# A minibinder for an actinomycete polyketide cyclase/dehydrase

The starting design was an 85-residue minibinder that laid two helices and a loop against a polyketide cyclase/dehydrase from Actinomycetes.

Starting binder: MDFKKYEKIFKEEEFLDFYDKHKEILSFWFNVEILDREDLSKESISKVSNGKELYAILLIIKAYLKRKLGFSEEEAEEFADYLAN

Target: MTVPIDPAEFLVTIKPKHTMYQTTVLDADPDTVWAEIRNVLNLVKILFGDTVGNSHWVDGGSPELVPSRYEFTMLQNQGLVQQEVAGRNEVDRSLTYRTLAPVLCLYDYVATYRVFPVTNEPGRSFLEYRREFMVTDDAAPEIVQGLMAMMDNQISVVRDYFAPPQQ

Binder helix 2 supplied most of the interface, setting I25, F28, W29 and F30 against a hydrophobic patch that included target M74, L104, C105, L147 and M150. In the following loop, N31 hydrogen-bonded to target T51 and Q76. Helix 4 covered target I143, and its R67 formed a salt bridge with target E142. All structures and changes in binding described here were computed, not measured.

1. The first candidate combined I25A in helix 2 with R67F in helix 4. I25 had touched target C105, while R67 had met target P141 and E142. The pair was strongly disfavored by the calculation, and the starting design remained the incumbent, the best so far. A25 touched target L104 instead, and F67 kept target P141 without the salt bridge. Reduced hydrophobic bulk and lost charge pairing may both have contributed.

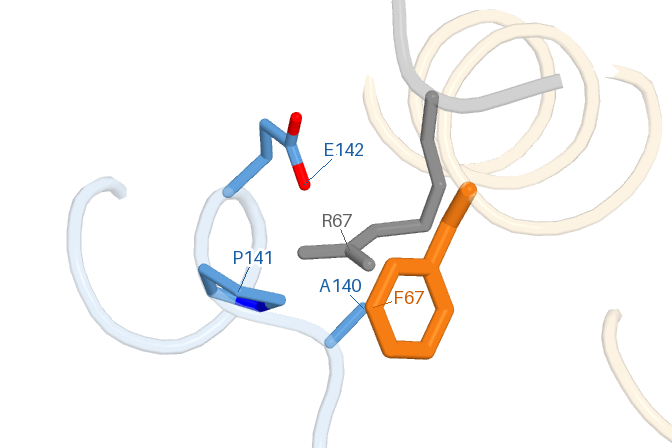
R67F beside target A140, P141 and E142, with the old side chain gray, the new one orange and target residues blue. In every panel, a dashed line is a polar contact in that particular model; the text follows the consensus of the predictions, so the two can differ.

2. Next came W29F/A56G. W29 had rested against target V103, L106 and L147, whereas A56, in helix 4, had no consistent target contact. This was a better predicted binder and became the incumbent. F29 retained those neighbors and added target L104, while G56 stayed unengaged. The smaller ring plausibly fitted the patch better, although the mutations were not tested separately.

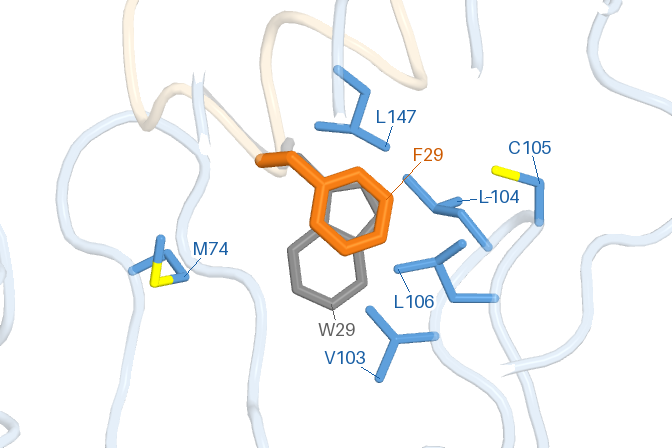
W29F among target V103, L104, L106 and L147.

3. F28L/F29Y/F30W changed the aromatic run ending helix 2. F28 had contacted target M74, G79, V81, V103 and L104; F29, the patch around target L106; and F30, target L147 and M150. Predicted binding was far weaker. L28 lost target G79, V81 and V103, Y29 hydrogen-bonded to the target V103 backbone, and W30 added target G146. The gains apparently could not repay lost packing or the cost of taking a hydroxyl out of water.

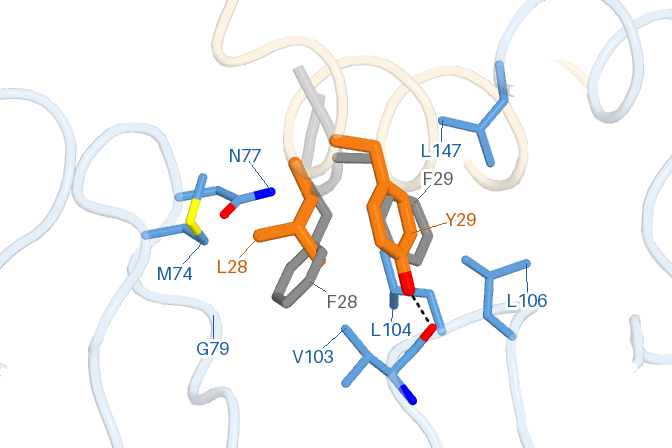
F28L/F29Y with target M74, V103, L104 and L147.

4. H22N/N31G/L59K spanned both helices and the loop. H22 had hydrogen-bonded to the target A140 backbone and N31 to target T51, while L59 lay against target I143 and G146. The calculation found little difference, so the incumbent stayed. N22 kept only target I143, G31 grazed target T51 and L75, and K59 hydrogen-bonded to target Q145. That bond and a new salt bridge from K21 to target D138 may have offset the losses.

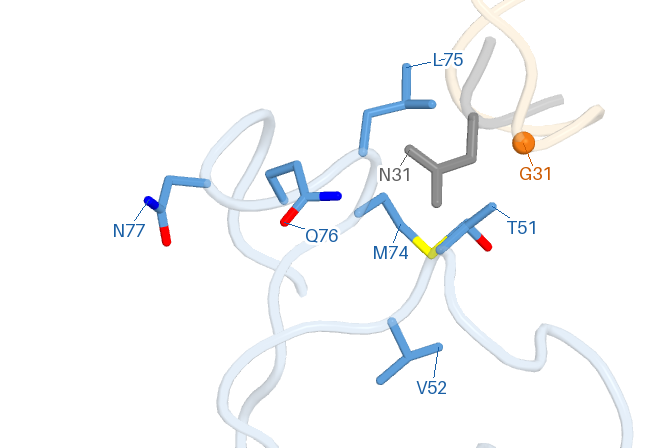
N31G near target T51, M74, L75 and Q76.

5. K52Q/R67S removed two positive charges from helix 4. K52 had touched target M150, and R67 had met target A140 and paired with target E142. Predicted binding was essentially unchanged, and neither mutation was kept. Neither new side chain held a lasting target contact, suggesting that the salt bridge was dispensable here, as charge pairs exposed to water often are.

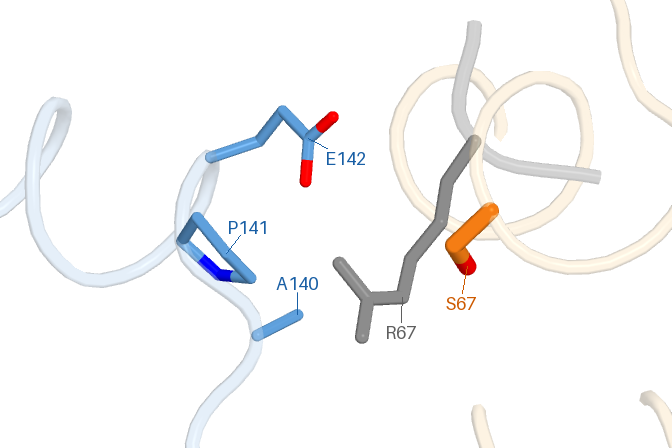
R67S beside target A140, P141 and E142.

6. In E24Q/F30V/R67I, the outgoing E24 of helix 2 had touched target L104, F30 had covered target L147 and M150, and R67 had paired with target E142. This candidate was a much poorer predicted binder. Q24 kept its contact, V30 traded target L147 for M151, and I67 only brushed target A140. Since serine had been tolerated at position 67, losing the F30 ring was a reasonable suspect.

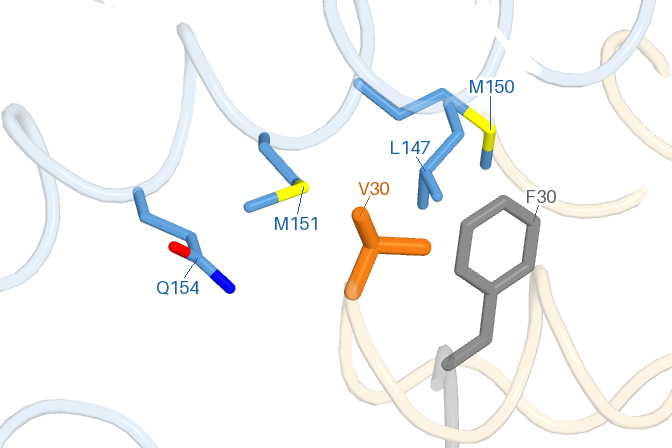
F30V with target L147, M150, M151 and Q154.

7. F29M/L59K/A63S replaced the ring lying on target V103, L104, L106 and L147, along with two helix 4 residues over target I143. It was predicted to bind more tightly, and all three mutations were carried forward. The binder shifted: M29 now met target G146, L147 and M150, K59 lay along target E142 and I143, and S63 hydrogen-bonded to target E142. K21 also engaged target T136 and D138. Flexible methionine and a polar residue at 63 may together have allowed a better seating.

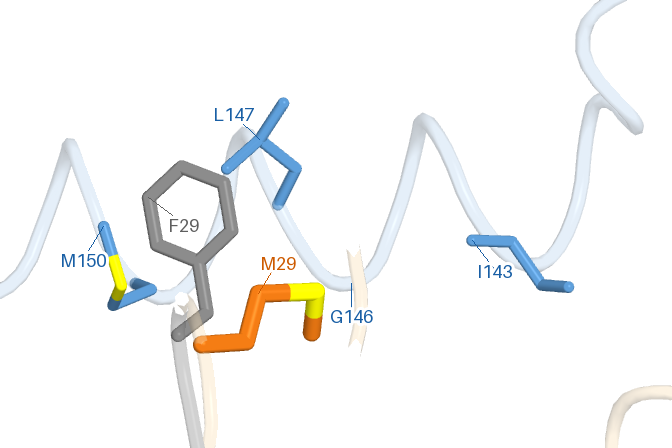
F29M near target I143, G146, L147 and M150, with the old binder laid onto the new pose.

8. The next candidate was F28M/E33M/S63T. F28 had nestled among target F48, M74, L104 and M150, the backbone of loop residue E33 had hydrogen-bonded to target Q76, and S63 had bonded to target E142. The calculation disfavored it heavily. The binder could not be placed reliably, so no new contacts could explain the result, though removing a well-surrounded ring was one plausible cause.

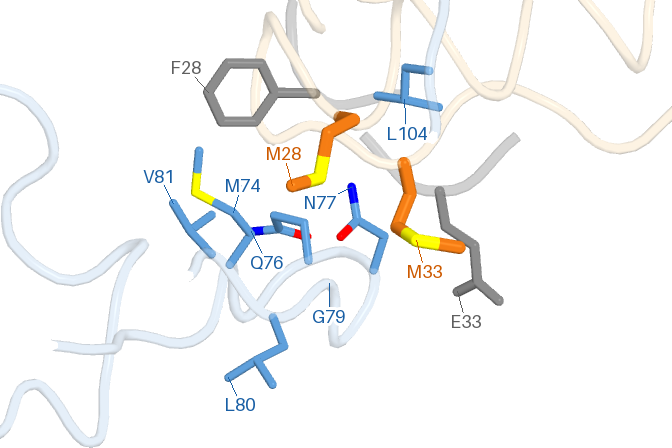
F28M/E33M with target M74, Q76, N77 and L104.

9. N31I/E33A altered only the loop, where N31 had touched target T51 and both residues had hydrogen-bonded to target Q76. This candidate was predicted to bind far more weakly. No trustworthy arrangement of the complex emerged. Isoleucine lacks asparagine's hydrogen-bonding amide, and the two nonpolar replacements may have unsettled a polar part of the interface.

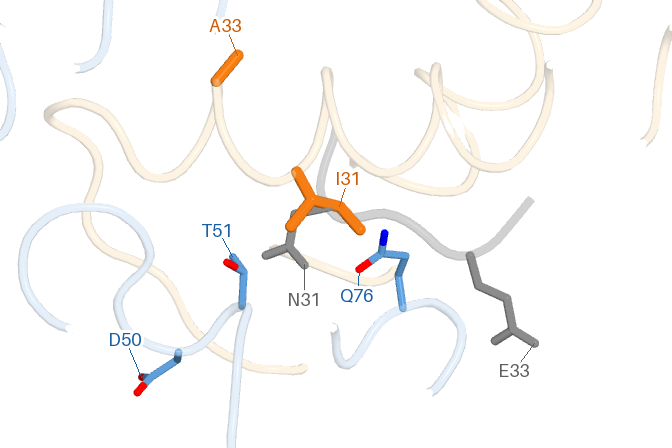
N31I/E33A near target D50, T51 and Q76.

10. M29F/E33A restored phenylalanine where methionine had contacted target G146, L147 and M150, and shortened the loop residue bonded to target Q76. The result was a far poorer predicted binder. The pose moved, F29 returned to the patch around target V103, and A33 scarcely reached target Q76. Hydrogen bonds to target T136 and N77 vanished. The ring may have drawn the binder toward its earlier seating, though E33A could have shared the blame.

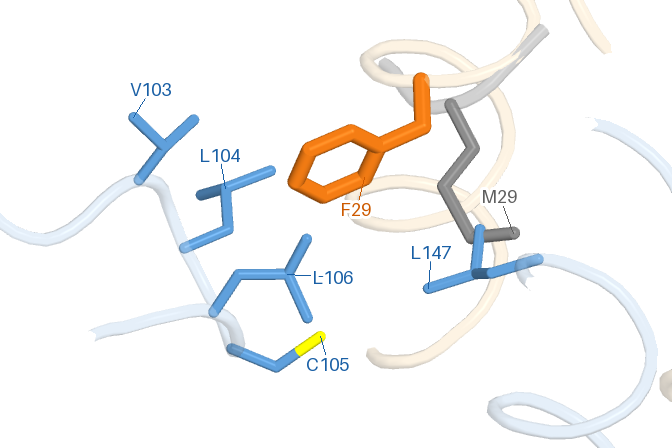
M29F among target V103, L104, L106 and L147, with the old binder laid onto the new pose.

11. M29R/E33M changed the same two positions, one facing target G146, L147 and M150, the other target Q76. Predicted binding fell sharply. The model gave no dependable placement, leaving the new contacts unknown. Burying arginine's charge against a nonpolar surface would probably have been costly, but its effect was not separated from the loop mutation.

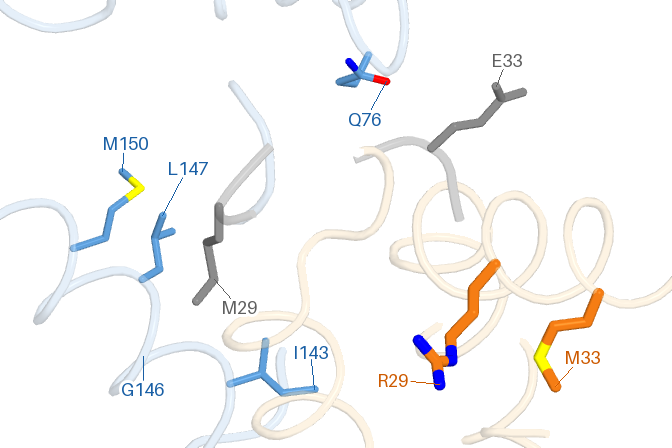
M29R/E33M near target Q76, G146, L147 and M150, with the variant laid onto the earlier design's pose.

12. Then came H22N/V32E. H22 had contacted target A139, A140 and I143, bonding to the A140 backbone, while V32 in the loop had skimmed target Q76. This candidate was strongly disfavored by the calculation. N22 hydrogen-bonded to the target D138 and A140 backbones but packed only against I143, and the E32 backbone bonded to target Q76. Contacts lost elsewhere, with target T136, N77 and F48, may have outweighed these bonds. H22N had been tolerated in candidate 4, so either V32E or the changed setting probably mattered.

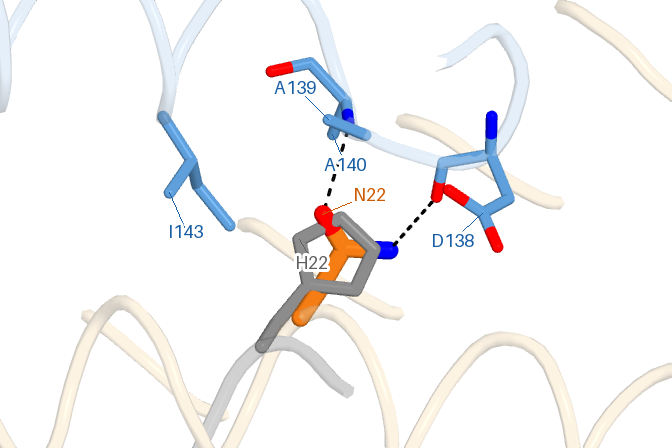
H22N beside target D138, A139, A140 and I143.

13. E24Y/I25L/E33P involved helix 2 and the loop. E24 had met target N77 and L104, I25 had sat among target L104, C105, I143 and L147, and E33 had bonded to target Q76. Much weaker binding was predicted. The binder's position was too uncertain to read contacts from. Proline, which stiffens a chain and lacks a backbone NH, may have disrupted the loop, or the reshaped helix residues may have fitted badly.

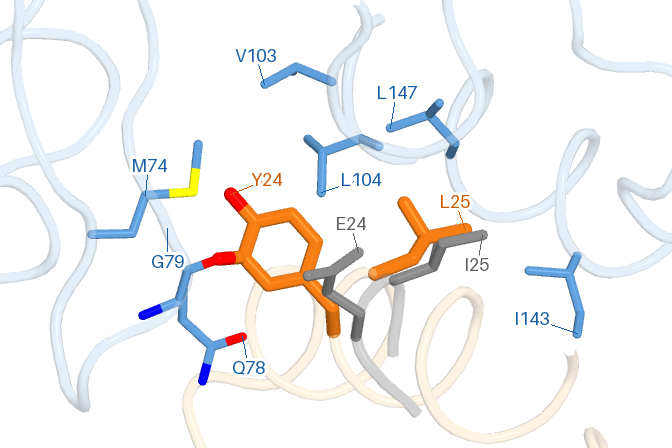
E24Y/I25L with target M74, V103, L104, I143 and L147.

14. K59L/S63N stayed within helix 4, where K59 had flanked target E142 and I143, and S63 had hydrogen-bonded to target E142. The calculation favored it, making it the incumbent. L59 kept the same neighbors, and N63 preserved the hydrogen bond while reaching target A140. K66 gained a salt bridge to target E142, and K21 a bond to the target L104 backbone. Leucine likely suited the nonpolar target I143, while asparagine offered more reach than serine.

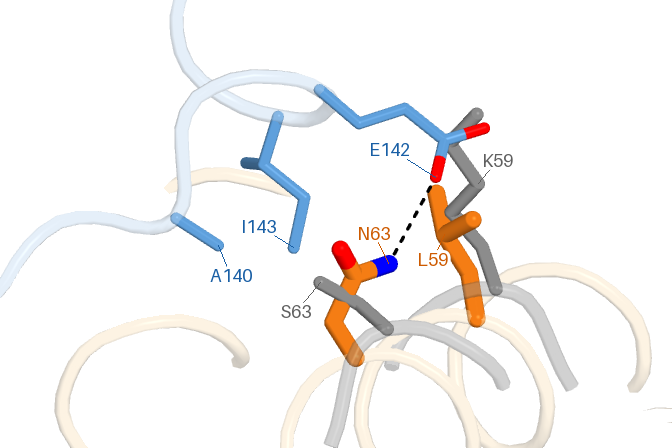
K59L/S63N against target A140, E142 and I143.

15. M29W/N63A/R67Q restored two starting residues and neutralized a third position. M29 had contacted target G146, L147 and M150, N63 had bonded to target E142, and R67 had leaned on target A140 and P141. This was a much poorer predicted binder. The pose shifted, with W29 back on target V103, L106 and L147. A63 lost the bond to target E142 and Q67 made one, while K21 lost its bonds to target L104 and T136. As in candidate 10, a ring at 29 seemed to promote the less favorable seating.

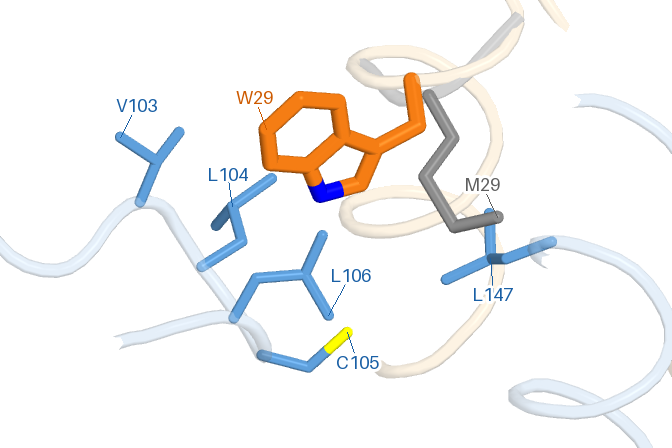
M29W among target V103, L104, L106 and L147, with the old binder laid onto the new pose.

The best design overall was candidate 14, a far better predicted binder than the start, with a confidently modelled interface. Its net mutations were W29M/A56G/A63N, since position 59 had returned to leucine.

Final binder: MDFKKYEKIFKEEEFLDFYDKHKEILSFMFNVEILDREDLSKESISKVSNGKELYGILLIIKNYLKRKLGFSEEEAEEFADYLAN

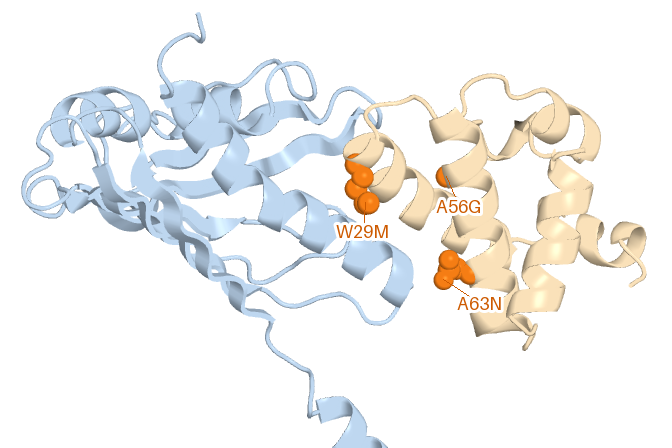
The final complex, with the target pale blue, the binder pale orange and the side chains that differ from the start as orange spheres.

Against this target, the predictions favored a hydrophobic center on binder helix 2: isoleucine at 25, phenylalanine at 28 and flexible methionine at 29, together covering target F48, M74, L104, L147 and M150. On helix 4 they favored leucine at 59 beside target I143, and a hydrogen-bond donor at 63 facing target E142, supported by K66. Polar contacts lined the rim, with K21 at target T136 and D138, H22 at the target A140 backbone, and N31 and E33 at target Q76.

The changes to avoid, by these predictions, were an aromatic or arginine in place of M29, loss of the ring at 28, a small side chain at 25 or 30, and nonpolar or proline replacements in the loop at 31 and 33. Because every candidate carried several mutations, each of these preferences remained an inference from combinations.